# Designing a minibinder against SixA

The target is the phosphohistidine phosphatase SixA from Flavobacteriales, or possibly one domain of it: MKELILFRHGKSRWDEQVEDHHRSINDRGIERTTAVAQYLQIHQDLNDYTLYSSTAKRAKQTAEISASIWSKKEIIYDEKLYTFSTSELVKWIKTIPTQNKIILFGHNPCFTHFINTFTDDYLDNLWTSGVAIMQFEQVEWSKLRKGKLKHLVNPKEILI

The starting binder has 93 residues: SAEEKAKILKEKFEKLKKKVLSMNDEEKEKNFDLLDEFLDYMEELVENGKLDKSAKPLINLIVSFFLEIFEDMPGLSPLRRKASEIAEEFESQ

Here is the predicted structure of the unmutated complex.
């Protein structure tokens, strides 16, 4: 049984004079990511999850906030996860060797399209700081097929 | 040339970005046609092979902008969908 959590990066700044790869999350992104990470800590067993992240600054920051809240010591960064292509994301996921439970910090549109392709659900848009929890019956990531969308977390619905 | 087309696209995007960042949500929705016309321009460049792989950072920046700035606006869902489709087409070619 394989489990995949897609965690889209927090809402980012557009007032920096930097390339896209280096844009930071904004204060709202910090607040919403914190709330979602705390929600997952309460409602999801995260002990066996391996954390992977895009190298984009906004994804790194989202992963670091979350890892701090979950007391996770390691985040594995991969430049190939800085992608907007669904086919490249699927290719990357199929290369995961032995880990059964993965949290992936990354980007739309490929996160939304992945969910729509590999589950029976339809999303218009996975929100910034939004989370999708999916479960797959395949024994190996290399044989990835359609799975089940177990939970969808909208940061705007859980903020108090 | 592909380089010239990318430069023009970048200039058009920077002007659009400045306008959009000064808008509130109501103004953004009122400007659907302006936003859609920009995406039509970008789509034409991509579909007709007028950009090469060096434009990938620019395409990513523009698509990220449309997906993030308008994420809370259901009336602008067609623009987010169009931006996503353009990104997928560019990557496939």
């Amino acid at each position: 049984m394989k489990e995949l959590i897609l965690f889209r990066h927090g809402k980012s700044r557009w007032d920096e004079q930097v390339e896209d790869h280096h844009r930071s999350i904004n204060d709202r992104g910090i607040e919403r990511t914190t709330a979602v990470a705390q929600y997952l800590q309460i409602h999801q067993d995260l002990n066996d999850y391996t954390l992977y992240s895009s190298t984009a600054k906004r994804a790194k920051q989202t992963a670091e906030i979350s890892a701090s809240i979950w007391s996770k010591k390691e985040i594995i960064y991969d430049e190939k996860l800085y992608t907007f292509s669904t086919s490249e994301l699927v290719k990357w996921i199929k290369t995961i060797p032995t880990q059964n439970k993965i949290i992936l910090f990354g980007h739309n549109p490929c996160f939304t399209h992945f969910i729509n392709t590999f589950t029976d659900d339809y999303l218009d848009n996975l929100w910034t700081s939004g989370v999708a929890i999916m479960q797959f019956e395949q024994v190996e990531w290399s044989k990835l097929r359609k799975g089940k969308l177990k939970h969808l977390v909208n940061p705007k619905e859980i903020l108090i | 040339s592909a380089e010239e087309k990318a430069k023009i696209l970048k200039e058009k995007f920077e002007k659009l970005k400045k306008k959009v960042l000064s808008m509130n949500d109501e103004e953004k929705e009122k400007n659907f046609d302006l936003l859609d016309e920009f995406l039509d321009y970008m789509e034409e460049l991509v579909e007709n092979g007028k950009l090469d792989k060096s434009a990938k950072p620019l395409i990513n920046l523009i698509v990220s902008f449309f997906l993030e700035i308008f994420e809370d606006m259901p009336g602008l869902s067609p623009l987010r969908r169009k931006a996503s489709e353009i990104a997928e087409e560019f990557e496939s070619q």

The target's site combines aromatic and nonpolar residues (Trp14, Tyr82, Phe84, Pro109) with charged ones (Arg8, Lys11, Asp20, Arg23, Asp124, Lys156). The binder faces it with helices 3 and 4 and the loop between them.

All structures and binding changes here are computational predictions, not measurements. Each mutant is built on the running best, initially the starting design, and its replacements are carried forward only if it ranks higher.

## Trial 1

Are glutamine in place of the binder's Leu61 and leucine in place of Ile69 harmful or helpful? Very harmful, the prediction says.

In helix 3, Leu61 rests against the target's Trp14 and Asp20, while Ile69 grazes Trp14. Glutamine adds polarity and leucine shifts a branch point, but the mutant cannot be placed reliably, leaving the cause open.

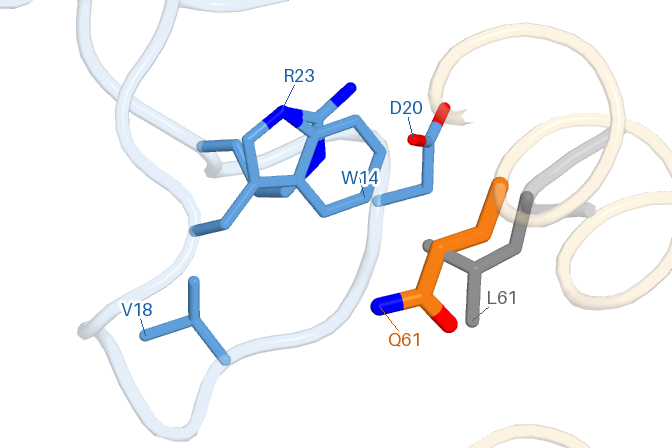
Glutamine in place of Leu61 near the target's Trp14 and Asp20, with the old side chain gray, the new one orange and target residues blue. Only one of the repeated predictions is pictured each time, with dashes for its possible hydrogen bonds; some don't hold up in repeat predictions, and the text doesn't count them.

## Trial 2

Do glutamine in place of the binder's Leu61 and threonine in place of Ser84 compromise binding? Yes, predicted binding falls sharply.

Ser84, in helix 4, lies against the target's Pro109. Threonine's extra methyl group might crowd that spot, but with no dependable docked structure, its effect cannot be separated from the change beside the target's Trp14.

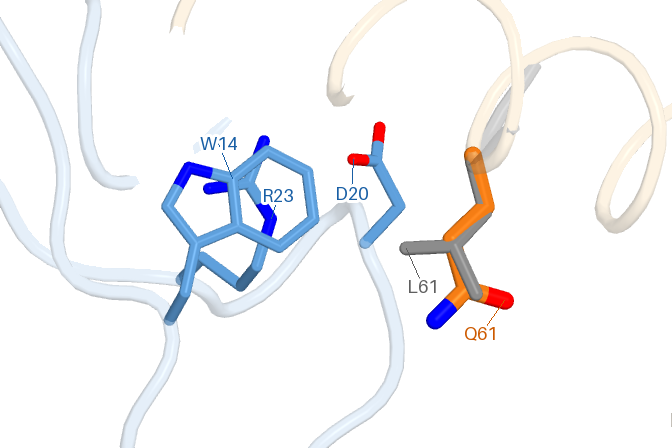
Glutamine in place of Leu61, laid onto the earlier design's pose, near the target's Trp14, Asp20 and Arg23.

## Trial 3

Is binding damaged by isoleucine in place of the binder's Leu67 and glutamine in place of Glu88? It is; modelled binding suffers badly.

Leu67, in helix 3, nestles against the target's Asn108 and Pro109. Glu88, in helix 4, hydrogen-bonds to the target's Thr86 and His113. The mutant's placement is uncertain, but two such conservative replacements failing suggests that shape matters at the first position, charge at the second, or both.

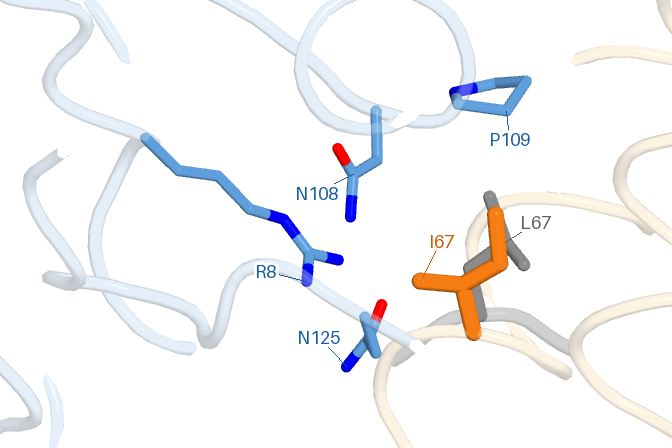
Isoleucine in place of Leu67 near the target's Asn108 and Pro109.

## Trial 4

With tyrosine in place of the binder's Val63 and asparagine in place of Glu71, does binding drop? Yes, it is predicted to drop steeply.

Glu71, in the loop, forms salt bridges with the target's Arg8 and Lys11 and hydrogen bonds with Thr128. Short, neutral asparagine cannot form salt bridges. Tyrosine may also be too bulky where Val63, in helix 3, meets the target's Phe84. No trustworthy complex emerges to test either idea.

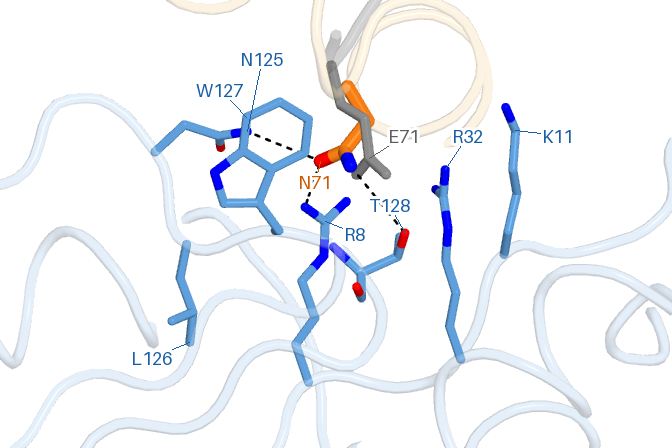
Asparagine in place of Glu71 near the target's Arg8, Lys11 and Thr128.

## Trial 5

Do lysine in place of the binder's Glu71 and isoleucine in place of Glu91 bring stronger binding? No, computed binding weakens greatly.

Lysine puts a positive charge where the target's Arg8 and Lys11 would plausibly repel it. Isoleucine also removes the acid from helix 4 beside the target's Ser85. The model cannot settle on an arrangement, so repulsion remains an inference.

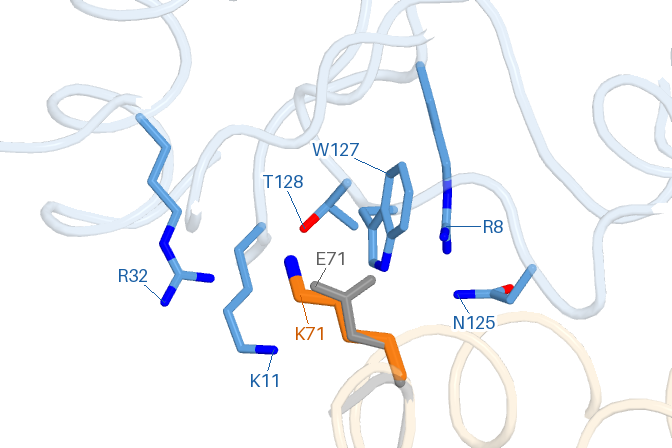
Lysine in place of Glu71, laid onto the earlier design's pose, near the target's Arg8, Lys11 and Thr128.

## Trial 6

Which binds more tightly, the running best or a mutant with glutamine in place of the binder's Leu67 and serine in place of Glu71? The running best, by a plain predicted margin.

Glutamine brings a polar amide to the target's Pro109, and serine lacks the reach and charge to pair with the target's Arg8 and Lys11. Either could hurt, though the docking is again unreliable.

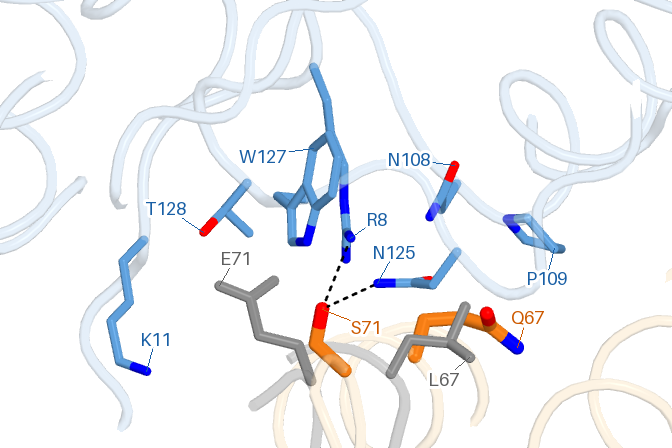
Serine in place of Glu71 and glutamine in place of Leu67 near the target's Arg8, Lys11, Pro109 and Thr128.

## Trial 7

Are glutamine in place of the binder's Asp72 and phenylalanine in place of Glu91 harmful or helpful? They are predicted to be severely harmful.

The loop residue Asp72 forms a salt bridge with the target's Lys156, which neutral glutamine cannot keep. Phenylalanine brings a large ring toward the target's polar Ser85. Without a credible complex, neither can be singled out.

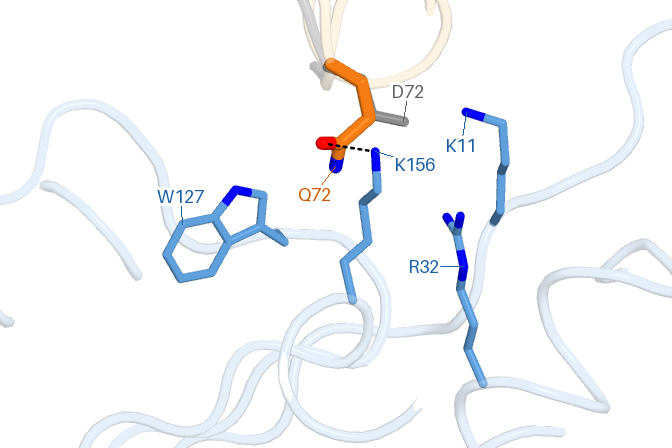
Glutamine in place of Asp72 near the target's Lys11 and Lys156.

## Trial 8

Do leucines in place of the binder's Ala6 and Met23 compromise binding? No, they improve predicted binding, and this mutant becomes the running best.

Position 6 is in helix 1 and position 23 in a loop. Neither touches the target consistently, before or after, so contacts do not explain the gain. The leucines may steady the binder's own fold.

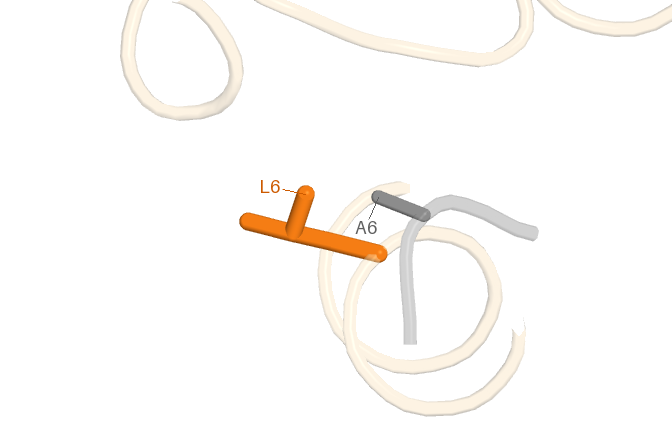
Leucine in place of Ala6, with no target residue close enough to draw.

## Trial 9

Is binding damaged by glutamine in place of the binder's Leu61, phenylalanine in place of Ile69 and tyrosine in place of Arg80? It is; expected binding suffers heavily.

Arg80, in helix 4, loses its salt bridge to the target's Asp124, which tyrosine only brushes. Gln61 scarcely reaches the target's Trp14 and Asp20, and Phe69 loses steady contact with Trp14. The binder's Val63 also leaves the target's Phe84, suggesting that the whole interface loosens.

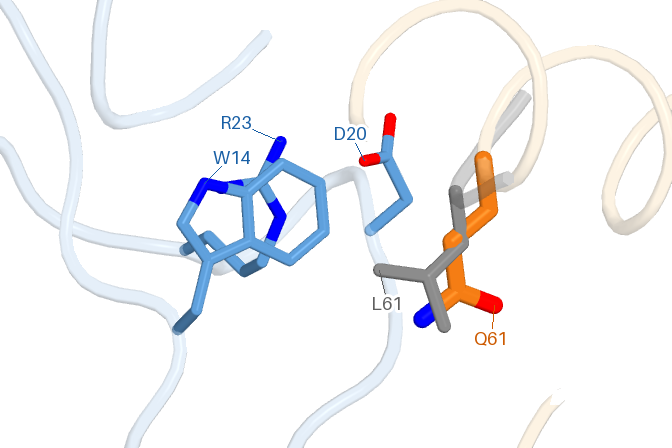
Glutamine in place of Leu61 near the target's Trp14, Asp20 and Arg23.

## Trial 10

With lysine in place of the binder's Leu34 and threonine in place of Ile69, does binding drop? Yes, it drops in the model.

Ile69 leans on the target's Trp14, whereas the smaller threonine just skims it. The binder's Glu68 also loses contact with Trp14 and its salt bridge to the target's Arg58. Position 34, in helix 2, makes no lasting target contact, but a charge replacing leucine could unsettle the fold.

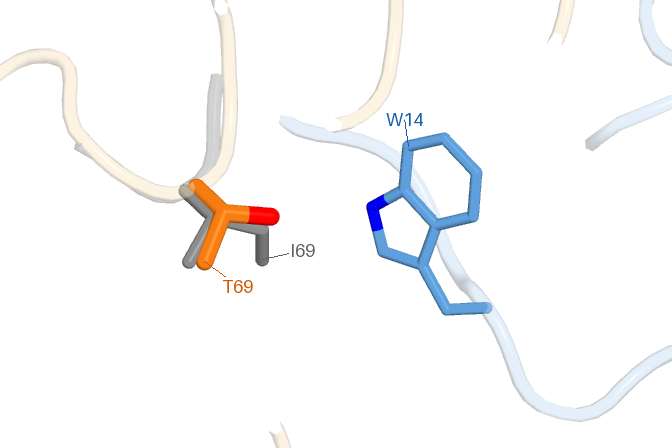
Threonine in place of Ile69 near the target's Trp14.

## Trial 11

Do glycine in place of the binder's Asn60 and lysine in place of Glu91 bring stronger binding? No, predicted binding is much weaker.

Asn60, in helix 3, contacts the target's Asp20, Tyr82 and Phe84, while Glu91 hydrogen-bonds to the target's Thr83 and Phe84 backbone. Glycine removes a side chain and tends to destabilize helices, and lysine cannot accept those hydrogen bonds. Both are possible causes, as the mutant's position is unresolved.

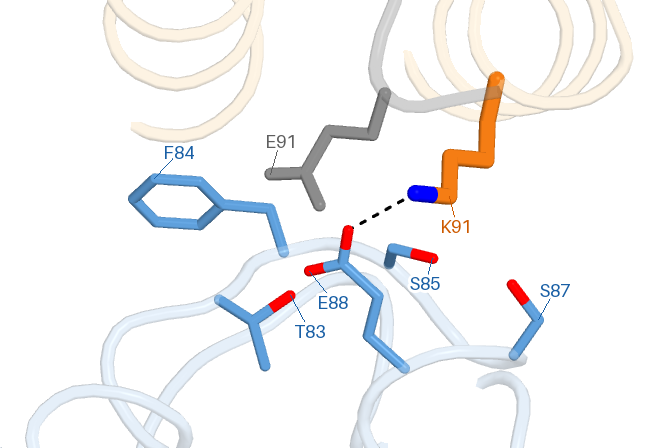
Lysine in place of Glu91 near the target's Thr83, Phe84 and Ser85.

## Trial 12

Which binds more tightly, the running best or a mutant with arginine in place of the binder's Leu61 and histidine in place of Leu67? The running best is predicted to.

Arg61 keeps leucine's contacts and hydrogen-bonds to the target's Val18 backbone, but sits near the like charge of the target's Arg23. His67 stays on the target's Pro109, loses Asn108 and makes a backbone hydrogen bond with Arg8. The binder's Arg81 loses its salt bridge to the target's Asp124. Repulsion and lost contacts may outweigh the new bonds.

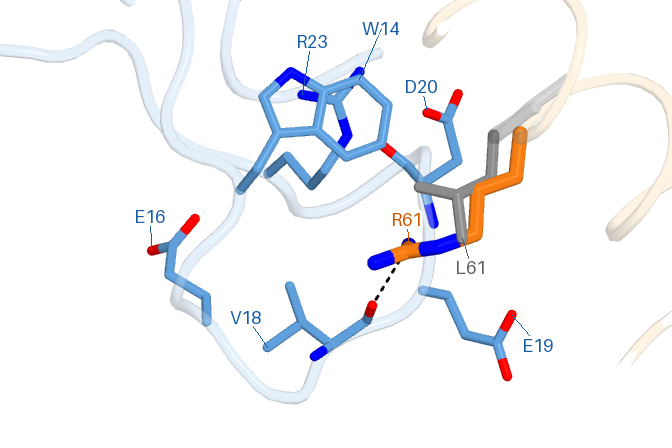
Arginine in place of Leu61 near the target's Trp14, Val18, Asp20 and Arg23.

## Trial 13

Are glutamate in place of the binder's Ser64 and asparagine in place of Glu71 harmful or helpful? Strongly harmful, as computed.

Ser64, in helix 3, touches the target's Trp14 and hydrogen-bonds to its Asp20 and Arg58. Glutamate could crowd this spot and repel Asp20, while asparagine again removes the loop charge facing the target's Arg8 and Lys11. The structure is too uncertain to confirm either effect.

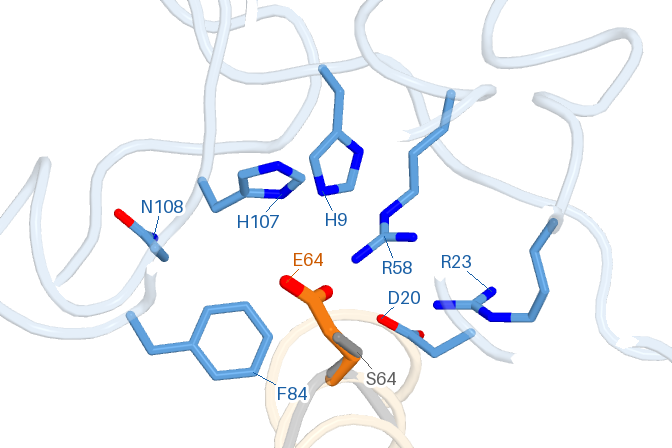
Glutamate in place of Ser64 near the target's Asp20, Arg23 and Arg58.

## Trial 14

Do arginine in place of the binder's Leu61, tyrosine in place of Arg80 and leucine in place of Ser84 compromise binding? Yes, the predicted loss is large.

The binder shifts on the target. Arg61 loses leucine's hold on the target's Trp14 and Asp20, and Tyr80 lies against the target's Asp124 and Asn125 without a salt bridge. Leu84 still meets the target's Pro109, where its bulk may contribute to the shift.

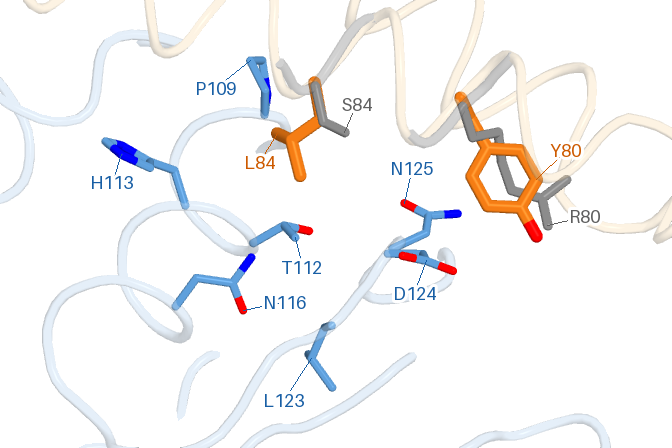
Leucine in place of Ser84 and tyrosine in place of Arg80 near the target's Pro109, Asp124 and Asn125, with the old binder laid onto the new pose.

## Trial 15

Is binding damaged by lysine in place of the binder's Glu37, glutamine in place of Leu61 and histidine in place of Arg81? It isn't; modelled binding improves, giving a new running best.

Gln61 keeps leucine's contacts with the target's Trp14 and Asp20, so its earlier failures may reflect the accompanying replacements. In helix 4, His81 trades a salt bridge for a hydrogen bond to the target's Asp124, and Glu88 settles against the target's His113. Position 37, in helix 2, stays off the interface. The binder's Ser64 and Glu68 lose some contacts, and no single replacement can be credited.

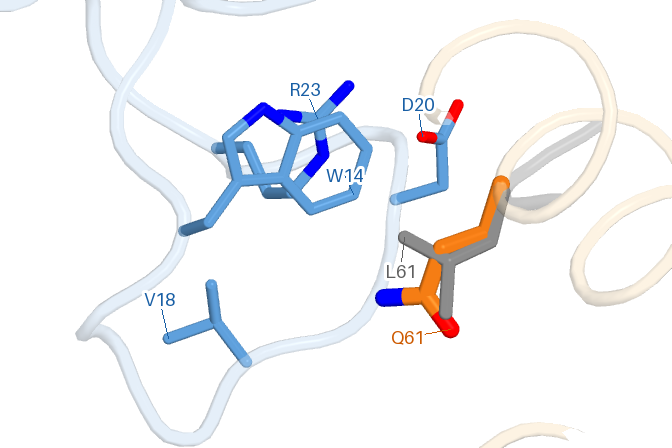
Glutamine in place of Leu61 near the target's Trp14, Val18 and Asp20.

## Trial 16

With glutamine in place of the binder's Glu47 and threonine in place of Ile69, does binding drop? No, predicted binding climbs, and this becomes the running best.

Position 47, in helix 2, has no regular target contact, and both side chains at 69 only graze the target's Trp14. Contacts do not explain the gain. Threonine may cost less than in trial 10 because isoleucine's contact is already faint here, or Lys34 may have caused that earlier loss.

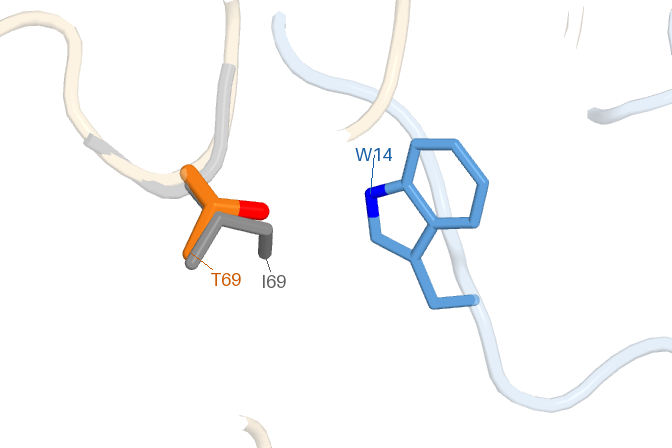
Threonine in place of Ile69 beside the target's Trp14.

## Trial 17

Do asparagine in place of the binder's Glu71 and threonine in place of Arg80 bring stronger binding? No, binding is expected to weaken drastically.

Asn71 hydrogen-bonds to the target's Arg8 and Asn125, but the salt bridges to Arg8 and Lys11 and the bonds to Thr128 vanish. Thr80 no longer reaches the target's Asp124. Neutral hydrogen bonds seem a poor exchange for these charge pairs.

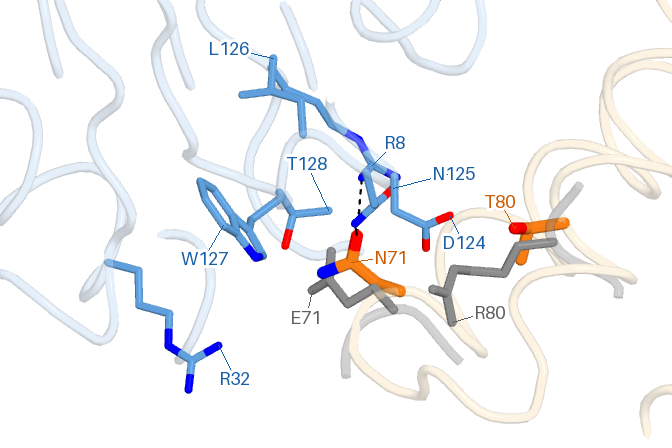
Asparagine in place of Glu71 and threonine in place of Arg80 near the target's Arg8, Asp124, Asn125 and Thr128.

## Trial 18

Which binds more tightly, the running best or a mutant with leucine in place of the binder's Asn60 and threonine in place of Glu91? The mutant is predicted to, and it becomes the running best.

Leu60 gives up a hydrogen bond to the target's Tyr82 and lies against both Tyr82 and Phe84, whose rings plausibly suit a nonpolar partner. Thr91 only lightly contacts the target's Ser85 and its neighbors. The binder's Gln61 gains a hydrogen bond to the target's Val18 backbone, and the binder's Ala87 meets the target's Pro109. Either replacement could drive the gain.

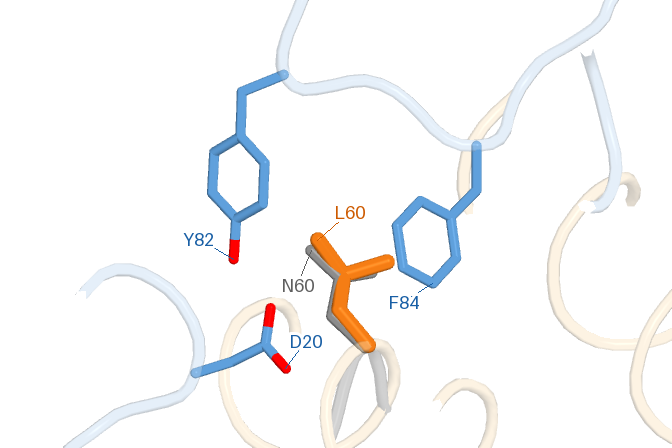
Leucine in place of Asn60 near the target's Asp20, Tyr82 and Phe84.

## The best design

The overall best carries Leu6, Leu23, Lys37, Gln47, Leu60, Gln61, Thr69, His81 and Thr91. It has a confidently modelled interface and is predicted to bind far better than the starting design.

Its sequence is: SAEEKLKILKEKFEKLKKKVLSLNDEEKEKNFDLLDKFLDYMEELVQNGKLDKSAKPLILQIVSFFLETFEDMPGLSPLRHKASEIAEEFTSQ

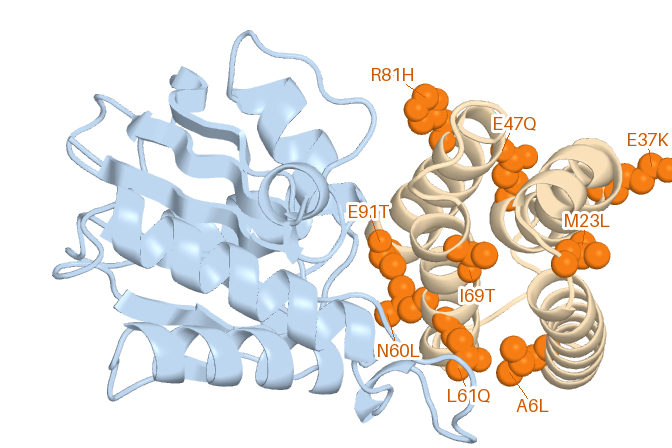
The final complex, with the target pale blue, the binder pale orange and side chains that differ from the start as orange spheres.

## What this target wants

The predictions favor complementary charges on the binder: Glu71 facing the target's Arg8 and Lys11, Glu68 facing Arg23, Asp72 facing Lys156, and Arg80 facing Asp124. Every mutant that replaces Glu71 or Arg80 fares worse, although each also carries another change.

They also favor close-fitting nonpolar side chains, with Leu60 and Val63 at the target's Tyr82 and Phe84 patch, Phe65 on Trp14, and Leu67 on Pro109. The binder's small Ser64 and Ser84 remain, as does its Glu88, which hydrogen-bonds to the target's Thr86 and His113. Binder positions 61, 69, 81 and 91 can accept polar, largely neutral side chains, depending on the surrounding sequence.

The predictions argue against neutralizing or reversing the charge at binder position 71, shortening or neutralizing Arg80, placing arginine at 61 near the target's Arg23, and adding bulk at 63, 64 or 84.